# Antibody Fv design against IscA

The target was the Fe-S cluster assembly iron-binding protein IscA from Bacillaceae.

Target sequence: MEITNEAKTVLQTLMAENKVDHVRVAYEGMGCCSPQIGLGLSQPEEKDKVENINDIQVAVDERVVEFVQAVKLDIQDNEEGQQQFVMTGLPENNC

Starting Fv, numbered sequentially along each chain: VH: QVQLVQSGAEVVKPGASVKVSCKASGYSFTIYALHWVRQAPGQGLEWIGSIGPRYGKTNYAQKFQGRATLTVDTSISTAYMELSRLRSDDTAVYYCTRNGFDIVPALHVWGKGTTVTVSS VL: DIVMTQTPLSLSVTPGQPASISCKSSQSLQDSDGNNLLSWYLQKPGQSPQSLIYKASNRESGVPDRFSGSGSGTDFTLKISRVEAEDVGVYYCGQSLKLPRTFGSGTKVEIK

The predicted pose of the binder on its target:
């Protein structure tokens, strides 16, 4: 998993504002052929794999570890001008 | 403490313009889009538009295109909504509001509203 | 524009009894990830709206678990399992799938 410098800057700001020191990559249930994966500002859970990635402490739910290996976390503005994280390199949902 | 503090009530005549301010505090101003929503007396909620503070990108509901102008001053974390050629049916409470972060597309933080009364 | 239709327009509820509010959209609110971009708001008397539910079923932080959202596509429901005096106000559904953002007309909830 990679985190761009642009995403790192926004993550560090949000972590400071929310008084958290970890980012969590969460299992959000099963999609068609692969898990649904979410990003949150929360503490690690008991079985999480914790890594430091581009100076960010990342806790990955054990159920999604294999699915995020090639994931790149970046940041972009959406249609409304809202900054939004983008994960590229997720497995395609081919069923 | 995330807050959106709006300017005070306005009484204006038909045909005039009004400019409402919305000062943000307690969060990084450029991360979140700001939205403007109005509510006429006894009526529901009506979206006016949005502005992205980083690049000044604006979106307007068609009803307000050409009459509403949304701007920001990032140096003071303040957004502005200007509405021109006011009519009596523009009398409403005008809210600035902000999304929740990333996965929360709801309008999570609301100003207290600015009452604009258009009276002849 | 996506039209949002709420029913009923008002409810009068005995304290402690359930309430149910329907919201129907003129087109599916489901995005490409399968999320339903429907939110519920409460506006208490004399106050700004407050967000209760996002993505059809997720409670905002601090919202009591007596509030629950359900539904998908075009048909959504907000339920209050036991109405309390502090739940009085006007409830709105709103969509964030397409610009312009649009809202239902509101449902006024009162205690009888």
């Amino acid at each position: 998993m990679e985190i761009t410098n642009e995403a790192k800057t926004v993550l560090q700001t949000l972590m400071a504002e929310n008084k958290v020191d970890h980012v969590r990559v969460a299992y959000e249930g099963m999609g068609c052929c692969s898990p649904q994966i979410g990003l949150g500002l929360s503490q690690p859970e008991e079985k999480d794999k914790v890594e430091n990635i581009n100076d960010i402490q990342v806790a990955v739910d054990e159920r999604v570890v294999e699915f995020v290996q090639a994931v790149k976390l970046d940041i972009q503005d959406n249609e409304e001008g809202q900054q939004q994280f983008v994960m590229t390199g997720l497995p395609e949902n081919n069923c | 403490q995330v807050q959106l503090v709006q300017s005070g009530a306005e009484v204006v005549k038909p045909g005039a313009s009004v400019k409402v301010s919305c000062k943000a505090s307690g969060y990084s101003f450029t991360i979140y889009a700001l939205h403007w929503v109005r509510q006429a007396p006894g009526q529901g909620l009506e979206w006016i538009g949005s502005i992205g503070p980083r690049y000044g990108k604006t979106n307007y509901a068609q009803k307000f295109q050409g009459r509403a102008t949304l701007t920001v001053d990032t140096s003071i974390s303040t957004a502005y909504m200007e509405l021109s050629r006011l009519r009596s049916d523009d009398t409403a409470v005008y809210y600035c509001t902000r999304n929740g972060f990333d996965i929360v597309p709801a309008l999570h933080v609301w100003g207290k509203g600015t009452t604009v009364t258009v009276s002849s | 524009d996506i039209v949002m239709t709420q029913t009923p327009l008002s409810l009068s509820v005995t304290p402690g009894q359930p309430a149910s509010i329907s919201c129907k959209s003129s087109q599916s609110l489901q995005d490409s990830d399968g999320n339903n971009l429907l939110s519920w708001y409460l506006q208490k008397p004399g106050q700004s709206p407050q967000s209760l539910i996002y993505k059809a079923s997720n409670r905002e932080s601090g919202v009591p678990d007596r509030f629950s959202g359900s539904g998908s596509g075009t048909d959504f429901t907000l339920k209050i399992s036991r109405v309390e005096a502090e739940d009085v106000g006007v409830y709105y559904c709103g969509q964030s799938l397409k610009l312009p953002r649009t809202f239902g007309s509101g449902t006024k909830v009162e205690i009888k």

All structures and changes in binding were computational predictions, and none was confirmed by measurement.

## Candidate 1

Heavy S28→P, heavy F101→W and light L99→Q were predicted to be harmless, but the starting design was kept. In CDR-H3, tryptophan extended the phenylalanine's packing on target L14 and F85 to V10, Q83 and Q84. The proline, which has no backbone NH, lost a hydrogen bond to target E17, and the glutamine gave up most packing on target E79 and E80. Gains and losses may have cancelled.

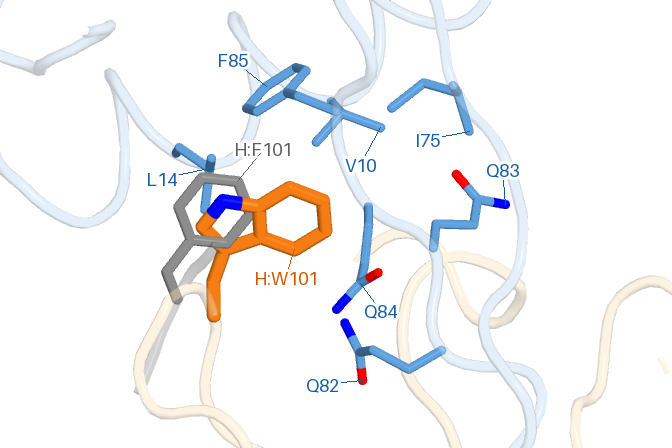
Heavy F101→W near target V10, L14, Q83, Q84 and F85, with the old side chain gray, the new one orange and target residues blue. Dashes in these pictures mark polar contacts in a single prediction; the description keeps to bonds found in a majority of the models.

## Candidate 2

Light L99→E and R101→D, both in CDR-L3, were expected to reduce affinity and were discarded. The arginine's salt bridge to target E80 disappeared, and the glutamate put a negative charge beside that same residue in place of leucine packing. Repulsion probably contributed to the accompanying shift in pose.

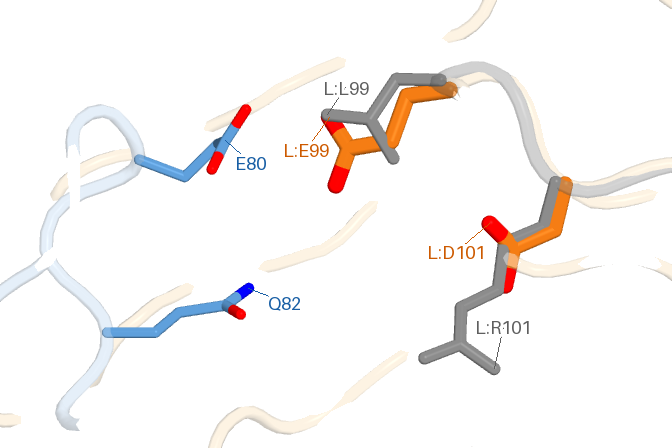
Light L99→E and R101→D near target E80 and Q82, with the old binder laid onto the new pose.

## Candidate 3

With heavy A33→Y, N99→S and F101→S, the modelled interface deteriorated, and the edits were dropped. Heavy 33 lost its backbone hydrogen bond to target Q82, heavy 99 its hydrogen bond to E80, and heavy 101 its packing on L14. The pose shifted, and new contacts, including the tyrosine's with target D77, apparently did not compensate.

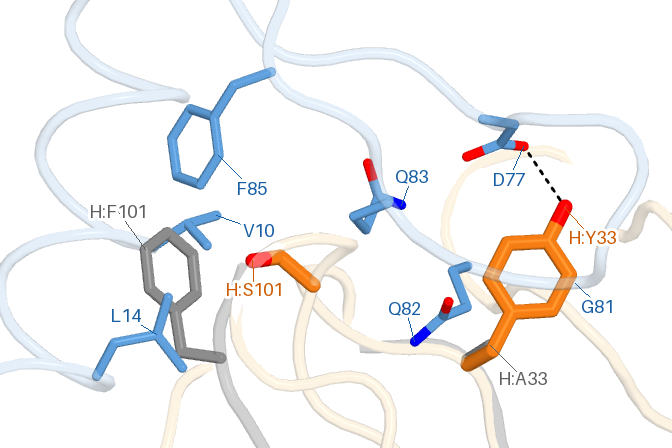
Heavy F101→S and A33→Y near target L14, D77, G81, Q82 and F85, with the old binder laid onto the new pose.

## Candidate 4

Heavy Y32→F and A33→S, in CDR-H1, were inferior by the score and were not kept. Phenylalanine packed on target T13 and L14, which tyrosine had scarcely engaged, and serine added a hydrogen bond to target Q82. However, heavy 33 stopped packing on target E80 and G81, and heavy S28 lost its bond to E17, perhaps outweighing those gains.

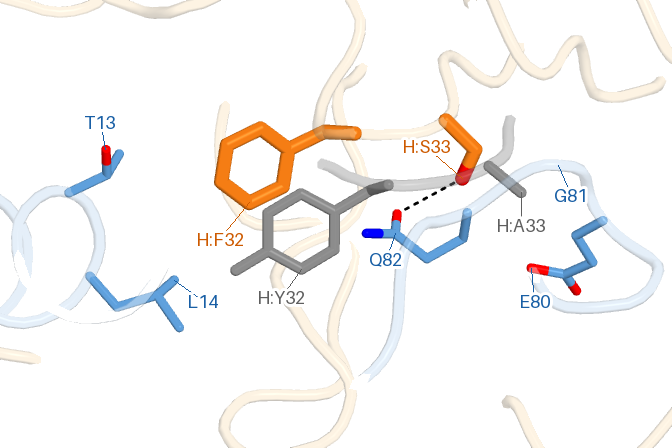
Heavy A33→S and Y32→F near target T13, L14, E80, G81 and Q82.

## Candidate 5

Heavy I31→K and Y32→N were predicted to be very harmful and were rejected. The isoleucine had packed on target T13 and shared a backbone hydrogen bond with Q83, while the tyrosine had only grazed L14 and Q82. The variant could not be placed reliably on the target, so contacts could not explain the result.

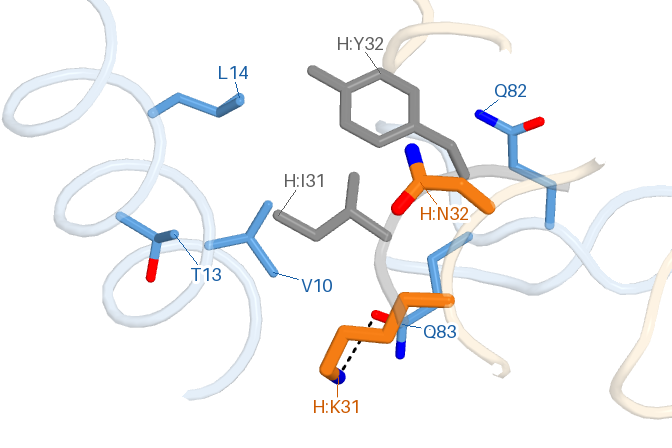
Heavy I31→K and Y32→N with target V10, T13, L14, Q82 and Q83.

## Candidate 6

Heavy Y27→R, S28→Y and D102→L were expected to reduce affinity and were set aside. The arginine found no stable partner, and the tyrosine lost the backbone hydrogen bond to target E17. Heavy 102 exchanged a hydrogen bond to the target F85 backbone for packing on L14, while heavy F101 lost its packing on F85. The added hydrophobic contact seemed a poor substitute.

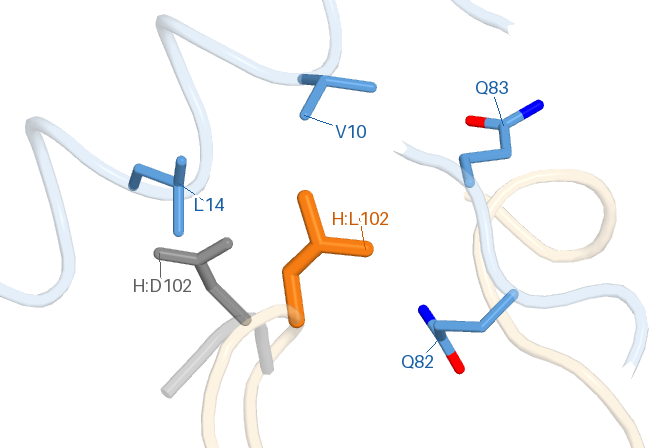
Heavy D102→L near target V10, L14, Q82 and Q83, with the old binder laid onto the new pose.

## Candidate 7

Heavy I103→L and light N35→Y were expected to enhance affinity, and this became the best design so far. The CDR-H3 isoleucine had only brushed target L39, whereas leucine, which branches farther from the backbone, packed on Q84 and F85. In CDR-L1, tyrosine packed on target E28 and hydrogen-bonded to it, where the shorter asparagine had made no lasting contact. Either edit could have contributed.

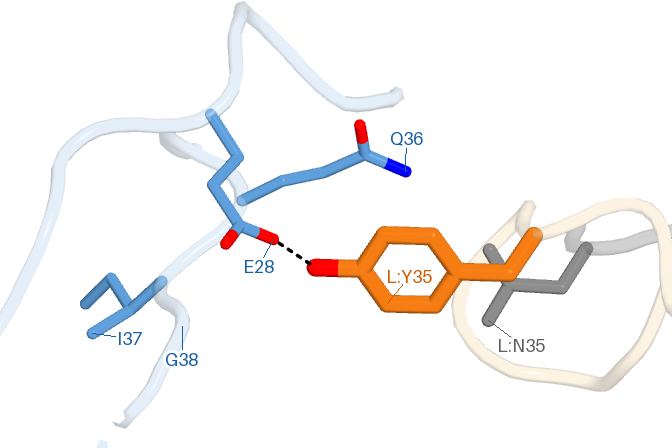
Light N35→Y near target E28, Q36, I37 and G38.

## Candidate 8

Heavy S50→G, P53→L and G100→L left the score essentially unchanged and were not adopted. All three positions had been marginal to the interface. Heavy 100 gained a backbone hydrogen bond to target Q82, but heavy 50 lost its faint contact with E80 and heavy 53 still only skimmed G81. The new side chains appeared to add little.

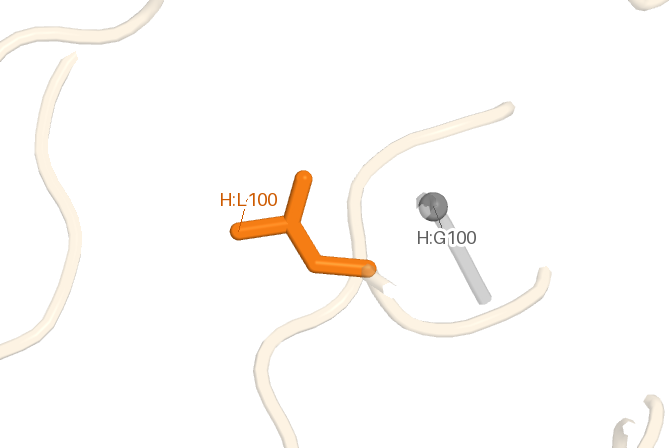
Heavy G100→L, with no target residue close enough to be drawn.

## Candidate 9

Heavy G52→A, R54→K and Y55→V, all in CDR-H2, were predicted to be harmful and were discarded. Alanine packed on target G81, but lysine did not reproduce the arginine's salt bridge to target D77, and valine lost the tyrosine's packing there. Positive charge alone seemed insufficient at heavy 54, where arginine offers greater reach and a broader hydrogen-bonding group.

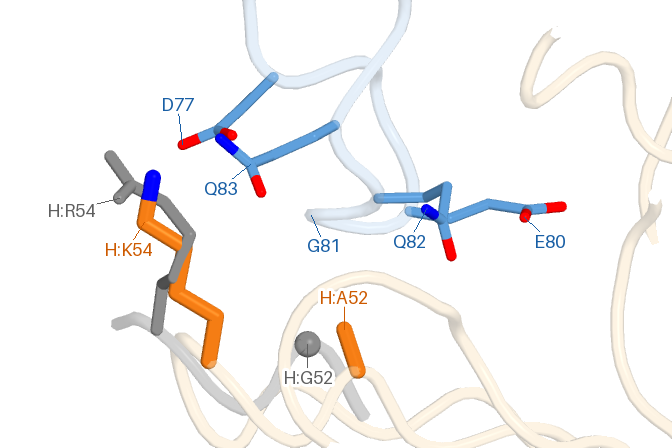
Heavy G52→A and R54→K near target D77, E80, G81, Q82 and Q83.

## Candidate 10

With heavy S28→T, heavy F101→I and light L37→Y, the modelled interface improved, and all three were carried forward. Threonine preserved serine's hydrogen bonds to target E17. Isoleucine only grazed target L14 and N18, where phenylalanine had packed on L14 and L41, and light 37 made no consistent contact before or after. Heavy I31 gained a backbone hydrogen bond to target Q82, but the contacts did not clearly explain the gain.

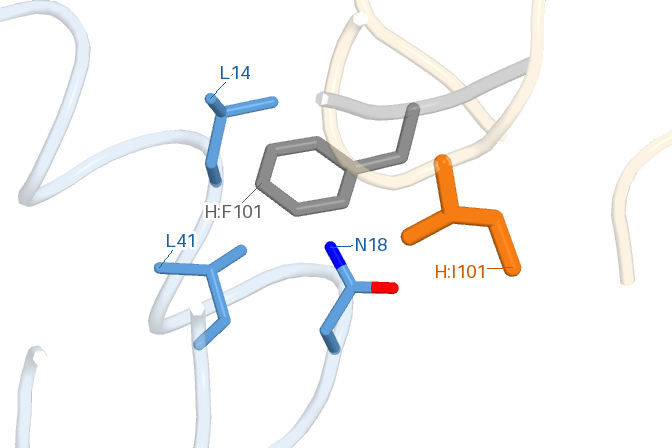
Heavy F101→I near target L14, N18 and L41.

## Candidate 11

Heavy S50→D, heavy L103→R and light L99→G were far inferior by the score and were dropped. The aspartate placed a like charge against target E80, while the glycine removed packing on E79 and E80. Arginine lay against target Q84 instead of the hydrophobic L14 and F85. Both repulsion and lost packing were plausible causes.

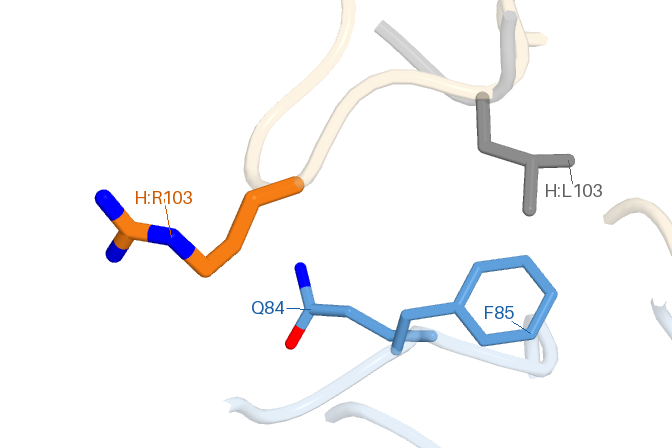
Heavy L103→R near target Q84 and F85, with the old binder laid onto the new pose.

## Candidate 12

Heavy Y55→K and light Y37→A were predicted to be neutral, so the best design so far was retained. Lysine replaced aromatic packing on target D77 with a salt bridge, possibly an even trade, since burying charges costs solvation. Neither residue at light 37 held a contact, suggesting that its ring mattered little at this stage.

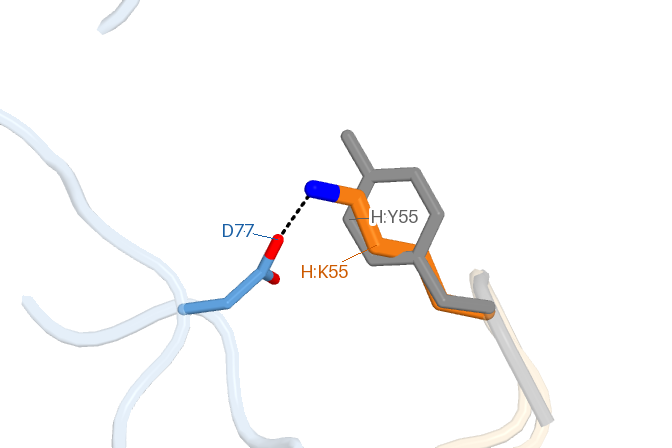
Heavy Y55→K near target D77.

## Candidate 13

Heavy R54→P, heavy N99→H and light G34→D were expected to reduce affinity sharply and were rejected. Proline abolished the salt bridge to target D77 and the packing on Q83, and may also have constrained CDR-H2. Histidine packed on target Q82 without the asparagine's hydrogen bond. Light 34 kept its backbone bond to target Q36, so the evident losses lay in the heavy chain.

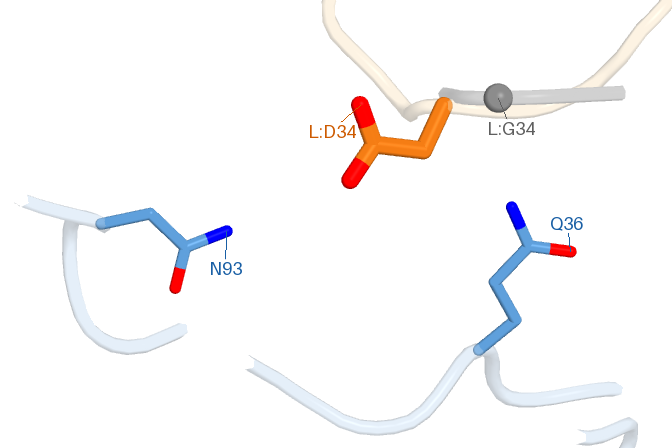
Light G34→D near target Q36 and N93.

## Candidate 14

The modelled interface deteriorated greatly with heavy Y32→W, heavy G52→R and light L99→Y, and none was kept. The Fv adopted a different pose, with tryptophan on target V10, T13 and L14 and arginine salt-bridged to D77. Light 99 left target E79 and E80 for Q82. Heavy 32 and 52 had previously made only glancing contacts, but the original pose may have lacked room for these larger residues.

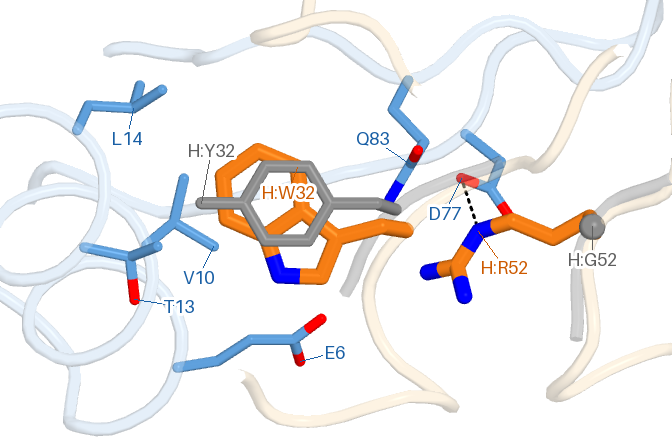
Heavy Y32→W and G52→R near target V10, T13, L14, D77 and Q83, with the old binder laid onto the new pose.

## Candidate 15

Heavy G52→H, K57→R and L103→N were predicted to be severely harmful and were discarded. Previously, the glycine had lain near target E80 and G81, the lysine had hydrogen-bonded to the E79 backbone, and the leucine had packed on L14 and F85. No dependable pose emerged, so crowding at heavy 52 and polarity at heavy 103 remained only possible causes.

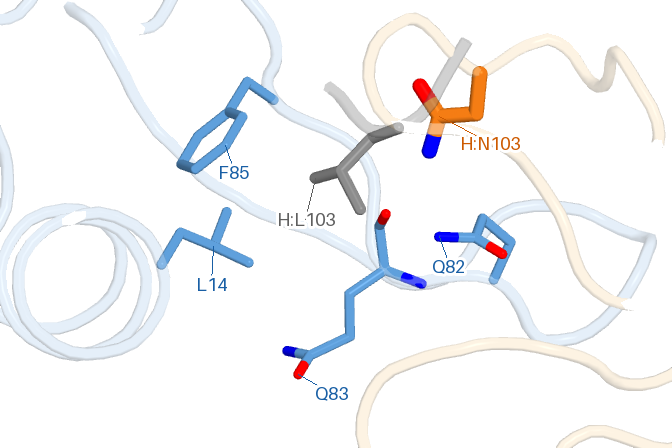
Heavy L103→N near target L14, Q82, Q83 and F85, with the variant laid onto the earlier design's pose.

## Candidate 16

Heavy L103→V and light Y35→N were inferior by the score and were not adopted. The shorter valine still packed on target F85 but no longer reached L14. Restoring asparagine removed the hydrogen bond to target E28 and the packing on E28 and Q36. This supported the pair introduced in candidate 7 without separating their effects.

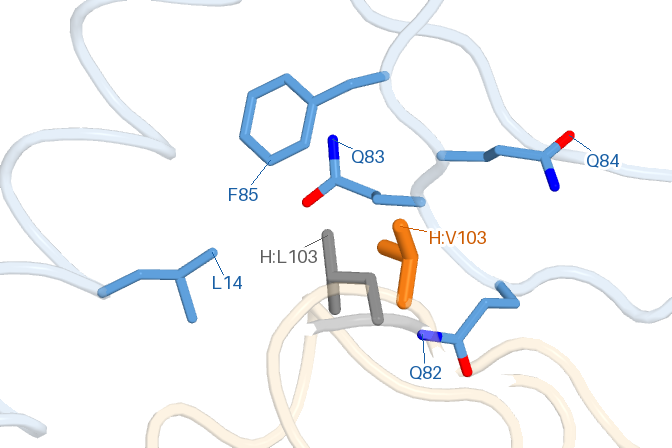
Heavy L103→V near target L14, Q82, Q83, Q84 and F85.

## Candidate 17

Heavy G100→T, light D33→N and light N58→I were predicted to be helpful and were carried forward. Threonine made only slight contact with target Q82. Light 33 exchanged a backbone hydrogen bond to target Q36 for packing on L90, and light 58 in CDR-L2, previously unengaged, packed on E28. Heavy Y32, H35 and D102 gained hydrogen bonds to target E17, E80 and the F85 backbone, respectively, though some other contacts were lost. Broader light-chain packing and removal of a negative charge near this acidic target may both have helped.

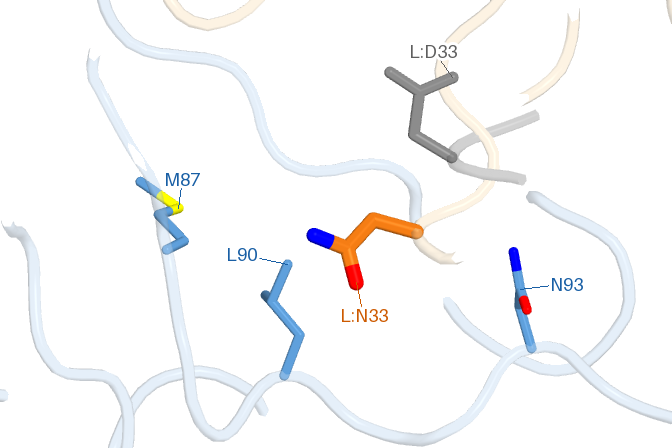
Light D33→N near target M87, L90 and N93.

## Final design

Candidate 17 was the best overall, with a confidently modelled interface and a score far superior to the start. It carried heavy S28→T, G100→T, F101→I and I103→L, and light D33→N, N35→Y, L37→Y and N58→I.

Final sequence: VH: QVQLVQSGAEVVKPGASVKVSCKASGYTFTIYALHWVRQAPGQGLEWIGSIGPRYGKTNYAQKFQGRATLTVDTSISTAYMELSRLRSDDTAVYYCTRNTIDLVPALHVWGKGTTVTVSS VL: DIVMTQTPLSLSVTPGQPASISCKSSQSLQDSNGYNYLSWYLQKPGQSPQSLIYKASIRESGVPDRFSGSGSGTDFTLKISRVEAEDVGVYYCGQSLKLPRTFGSGTKVEIK

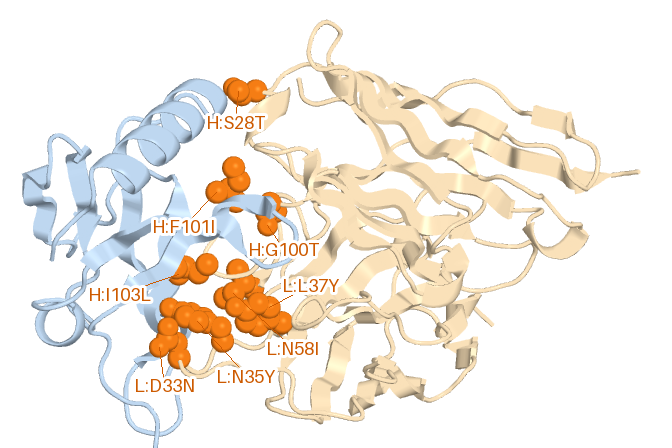
The final complex, with the target pale blue, the binder pale orange and side chains that differ from the start as orange spheres.

## What the predictions favored

Because edits came in groups, these preferences were inferences. The target's acidic D77–E80 stretch favored cations and hydrogen-bond donors: heavy R54 at D77, heavy K57 at the E79 backbone, and light R101 with heavy H35 and N99 at E80. Light L99 supplied packing alongside them, while a small heavy A33 lay against target Q82.

The hydrophobic surface around target L14 and F85 favored nonpolar CDR-H3 residues. In the final model, heavy I101 packed on target V10, L14 and F85, and heavy L103 on G38, L39, F85 and M87. Between them, heavy D102 paired its backbone with that of F85.

At the edges, target E17 suited the hydroxyl-bearing heavy T28 and Y32. Light K55 and I58 met target E28 with charge and packing, while light Y35 packed on Q36 and I37, light Y37 hydrogen-bonded to Q84, and light N33 rested on L90.

The predictions argued against acidic residues near target E80, replacing heavy R54 or Y32, enlarging heavy G52 or A33, and polar or shorter side chains at heavy 103. They favored preserving the contacts around target D77 and E80 while extending packing through CDR-H3 and the light chain.